User: The target is a DUF503 domain-containing protein from Synergistota: MPFWIGVAKCSLRLPYAGSLKERRHIVRSIVDGVRIRFSLSCSDLGPADKWQDAELGFAGAGSSPSELEERLRNLESFLARKEGEGEFETVRFDWEVFAYGDL

The starting design is a 65-residue minibinder: GVSFDYKPITGEMTLDELLEEFAHVYVQKAQGLDRAQSEEEKEEVRRVFKQVAEEFLEQIEKKSQ

How does it sit?

Model: Binder helix 1 lies across the target's strands, where its L19, F22, A23, Y26 and V27 pack. Helix 2 meets target I5 and loop residues F3, Y100 and L103. All structures and outcomes here are computed, not measured.

User: Binder Y26 touches target V7, A8 and K9 and hydrogen-bonds to E96. Does Y26→V reduce predicted binding?

Model: Yes, it reduces it, so the start remains the incumbent, the best design so far. No reliable pose emerges; valine may be too short to replace the ring.

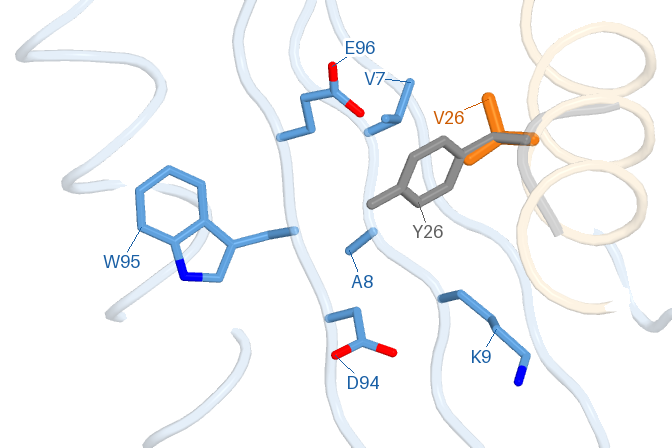
Y26→V, old side chain gray and new orange, with target residues including V7, K9 and E96 in blue. In every panel, a dashed line is a polar contact in that particular model; the description keeps to bonds found in a majority of the models.

User: Binder L19 rests on target A59 and G60, and binder H24 on target L45. Do L19→I and H24→W together make a better binder?

Model: No, a worse one is predicted. Its placement is uncertain, and neither replacement can be blamed alone.

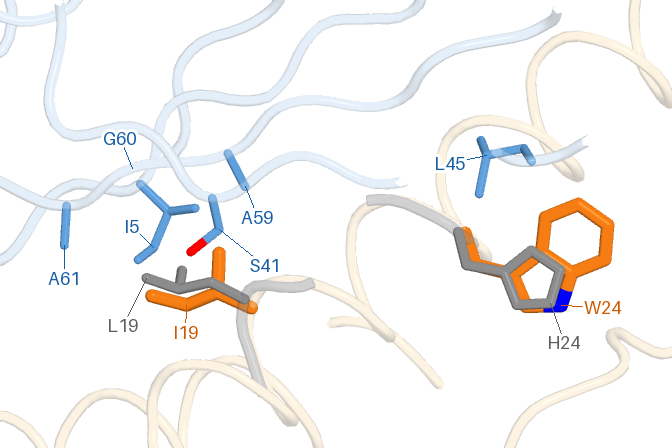
L19→I and H24→W near target L45, A59 and G60.

User: Binder A30 touches target K9. Can A30→Q out-bind the incumbent?

Model: Yes, it is predicted to, and it is kept. Glutamine still touches target K9, while binder Y26 loses its hydrogen bond to target E96, so the contacts don't explain the gain.

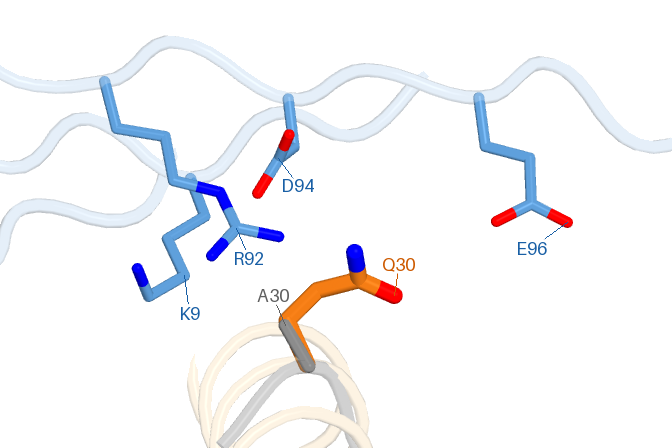
A30→Q near target K9, R92, D94 and E96.

User: Binder E20 now forms a salt bridge with target R35 and touches S41 and C42. Is binding preserved with E20→Y?

Model: No, predicted binding falls. Tyrosine lies against target C42 and S43, and binder E61 loses a hydrogen bond to target Y100. The ring may be too bulky here.

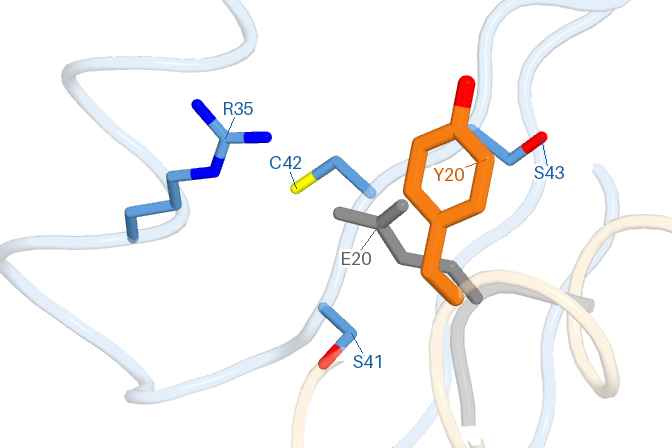
E20→Y near target R35, S41, C42 and S43.

User: Should E20→A, replacing that same glutamate, count as a gain of binding?

Model: Yes, a large predicted gain, making it the incumbent. Alanine only grazes target S41, C42 and S43. Binder D16 now pairs with target R35, and binder Q30 hydrogen-bonds to target D94. A small side chain probably lets helix 1 settle better.

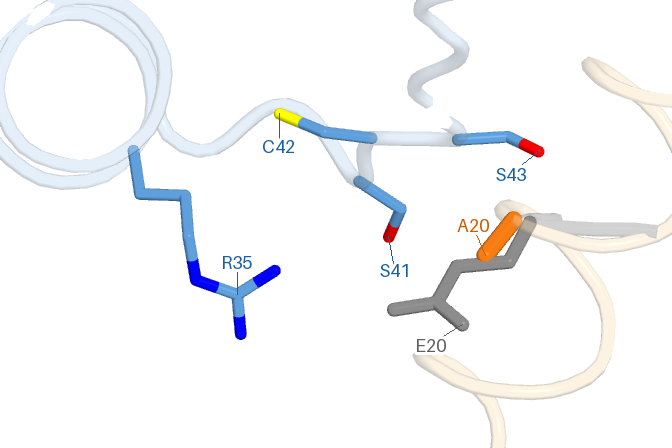
E20→A near target R35, S41, C42 and S43.

User: Binder F22 sits against target I5 and V7. Does F22→A reduce binding?

Model: Yes, sharply, in the prediction. Alanine hardly reaches target V7, probably leaving a hydrophobic gap. Binder Y26 gains contact with target W95, but binder Q30 loses its bond to target D94.

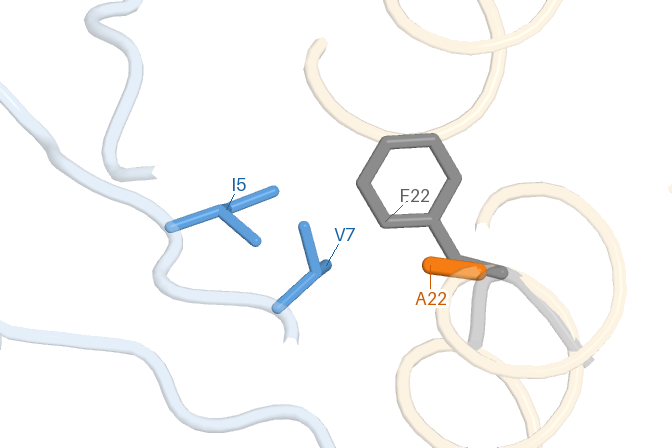
F22→A near target I5 and V7.

User: Binder H24 leans on target L45. Does H24→K make a better binder?

Model: Yes, as modelled, and it carries forward. Lysine also leans on L45. Its flexible chain may fit better, though the contacts show no clear cause.

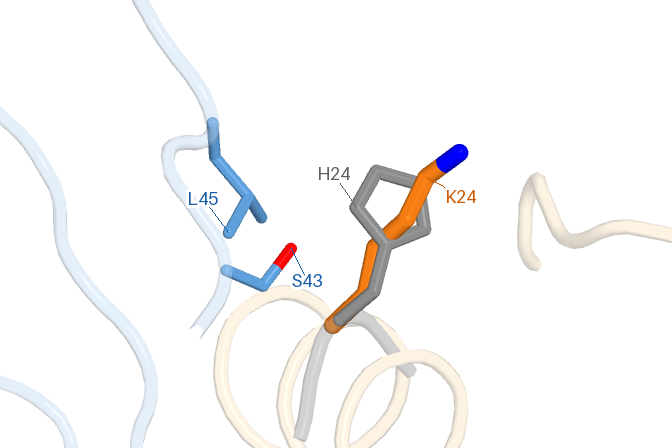
H24→K near target S43 and L45.

User: On helix 2, binder E58 just brushes target Y100. Can E58→I out-bind the incumbent?

Model: No, the prediction is a tie, so E58 stays. Isoleucine makes equally little contact, suggesting a peripheral position.

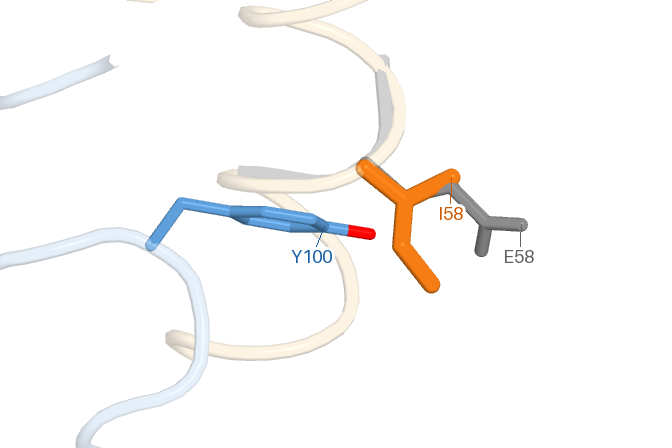
E58→I near target Y100.

User: Binder A20 grazes target S41, C42 and S43. Is binding preserved with A20→V?

Model: No, it is predicted to drop. The contacts look alike, but valine is larger and less suited to a helix, and either could matter.

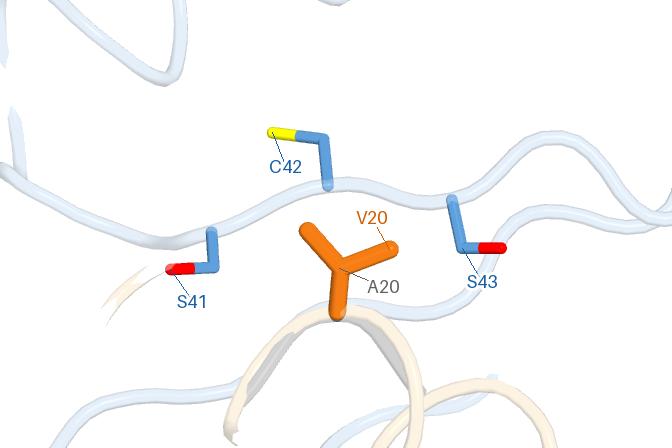
A20→V near target S41, C42 and S43.

User: In the incumbent, F22 contacts target I5, V7 and F98, while binder S64 scarcely meets target A61. Is a step combining F22→L and S64→L a gain?

Model: Yes, it gains predicted binding, and both are kept. L22 only skims the same partners, but binder L64 packs against target F3, and binder L57 adds target F3 and F98. Better hydrophobic coverage by helix 2 is plausible, though the replacements' effects cannot be separated.

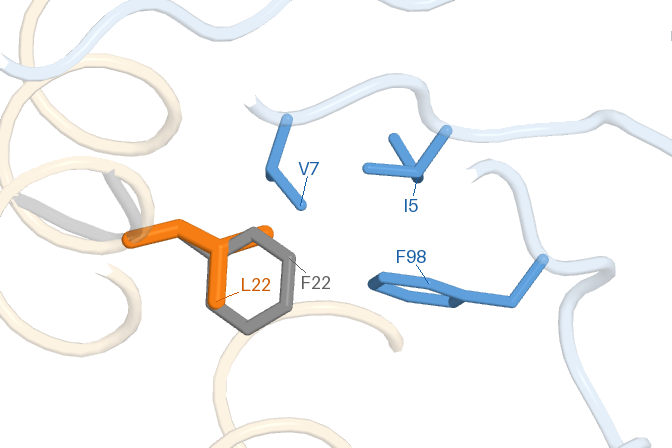
F22→L near target I5, V7 and F98.

User: Binder E54, on helix 2, rests against target L103. Does E54→Q reduce binding?

Model: No, predicted binding holds, and the incumbent stays. Glutamine lightly brushes target Y100 and L103, so the charge seems dispensable.

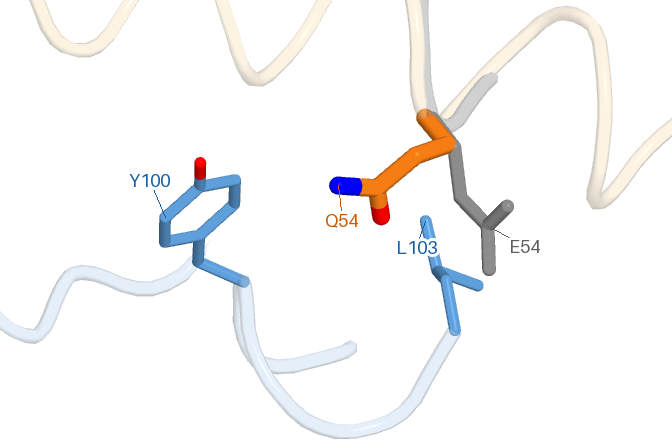
E54→Q near target Y100 and L103.

User: Binder L64 contacts target F3. Does L64→M make a better binder?

Model: No, it is predicted to be about the same, so leucine remains. Methionine meets target F3 and A61; either hydrophobic chain apparently serves.

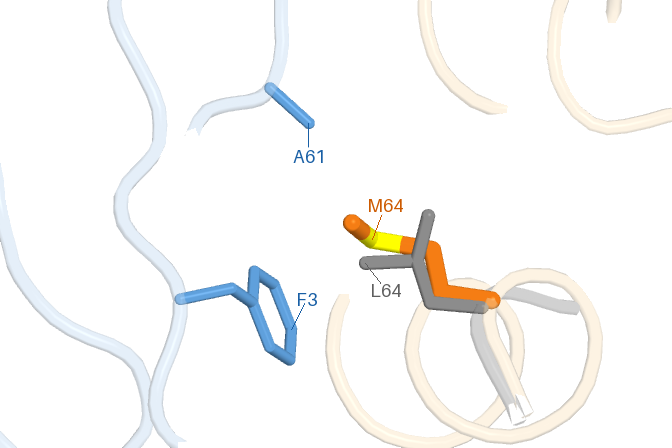
L64→M near target F3 and A61.

User: Binder Y26 now spans target V7, A8, K9, W95 and E96. Can Y26→F out-bind the incumbent?

Model: No, they tie in the prediction, and tyrosine stays. Phenylalanine keeps those contacts and adds target D94, suggesting that the ring matters more than the hydroxyl.

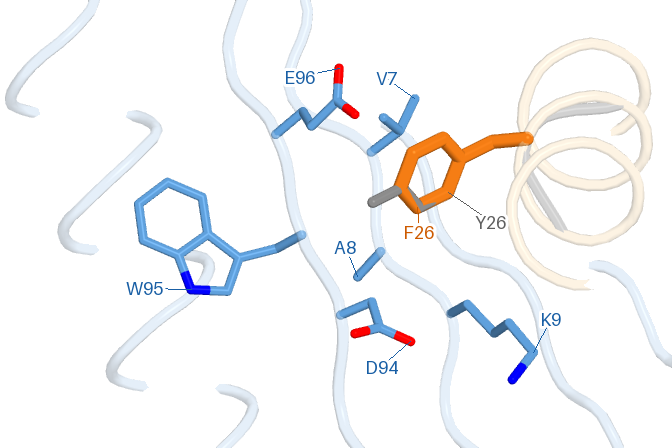
Y26→F near target V7, K9, D94, W95 and E96.

User: On helix 2, binder A53 hardly reaches target L103, and binder I60 packs against target F3 and I5. Is binding preserved with A53→E plus I60→N?

Model: No, predicted binding falls steeply. E53 meets target F98, but N60 has no stable contact. Binder D16 loses its hydrogen bond to target S41, and binder E61 loses its packing with target F3 and bond to Y100. Both replacements bring polar groups to a hydrophobic surface, so either could be responsible.

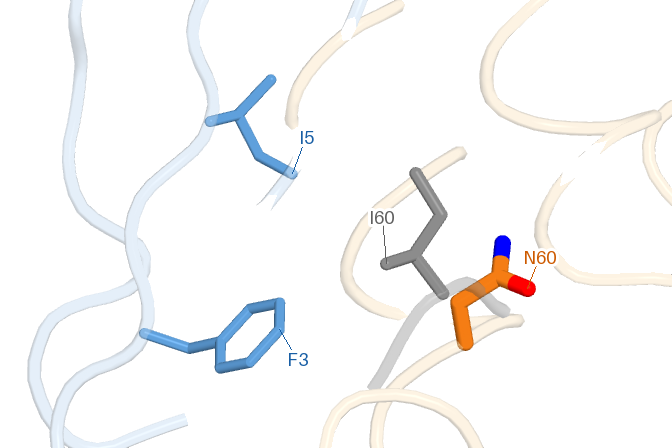
I60→N near target F3 and I5.

User: Binder Y26 covers the strands around target V7 and W95, and binder K50 touches target L103. Is a step with Y26→I and K50→Y a gain?

Model: No, it is a large predicted loss. I26 retains only target V7, and Y50 finds no lasting partner. Binder Q30 loses its packing with target D94, and binder E61 its bond to target Y100. Losing the ring at 26 would fit the valine result, but K50→Y may contribute.

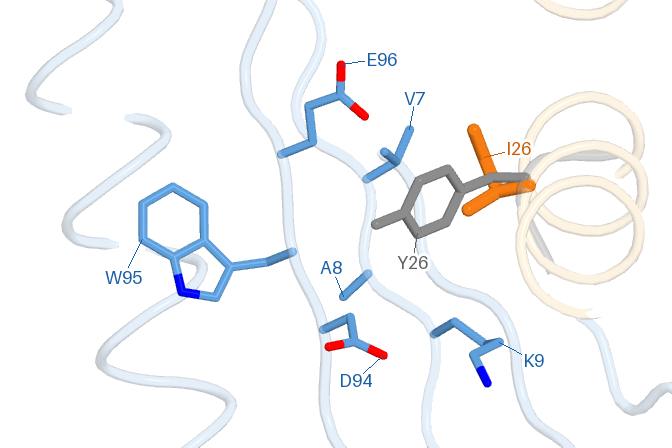
Y26→I near target V7, K9, W95 and E96.

User: Binder D34, on helix 1, forms a salt bridge with target R92. Does D34→Y reduce binding?

Model: No, computed binding holds, and D34 stays. Tyrosine makes no consistent contact, but new hydrogen bonds from binder Q30 and Q31 to target D94 and E55, respectively, may compensate.

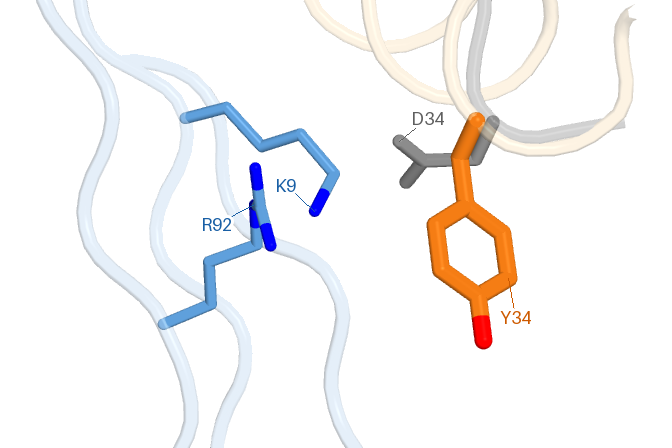
D34→Y near target K9 and R92.

User: Which design is best overall?

Model: The one carrying E20→A, F22→L, H24→K, A30→Q and S64→L. It has a confidently modelled interface and is predicted to bind far better than the start.

Its sequence is: GVSFDYKPITGEMTLDELLAELAKVYVQKQQGLDRAQSEEEKEEVRRVFKQVAEEFLEQIEKKLQ

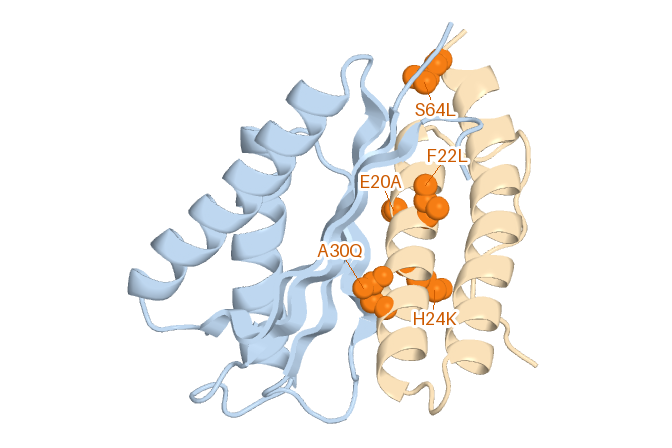
The final complex, target pale blue and binder pale orange, with side chains that differ from the start as orange spheres.

User: What does this target want from a binder?

Model: On helix 1, the predictions favor an aromatic ring at 26 over target V7, K9 and W95, a small alanine at 20, lysine at 24 against target L45, and glutamine at 30 beside target K9 and D94. Binder L19, A23 and V27 complete the packing, while binder D16 and K29 pair with target R35 and E96.

On helix 2, they favor hydrophobic side chains at 57, 60 and 64 around target F3, I5 and F98, although that evidence comes from contacts and paired replacements. Binder positions 34, 54 and 58 tolerate the changes tried.

They disfavor glutamate, tyrosine or valine at 20, alanine in place of a large hydrophobic residue at 22, short branched chains at 26, and polar replacements at 53 and 60 together.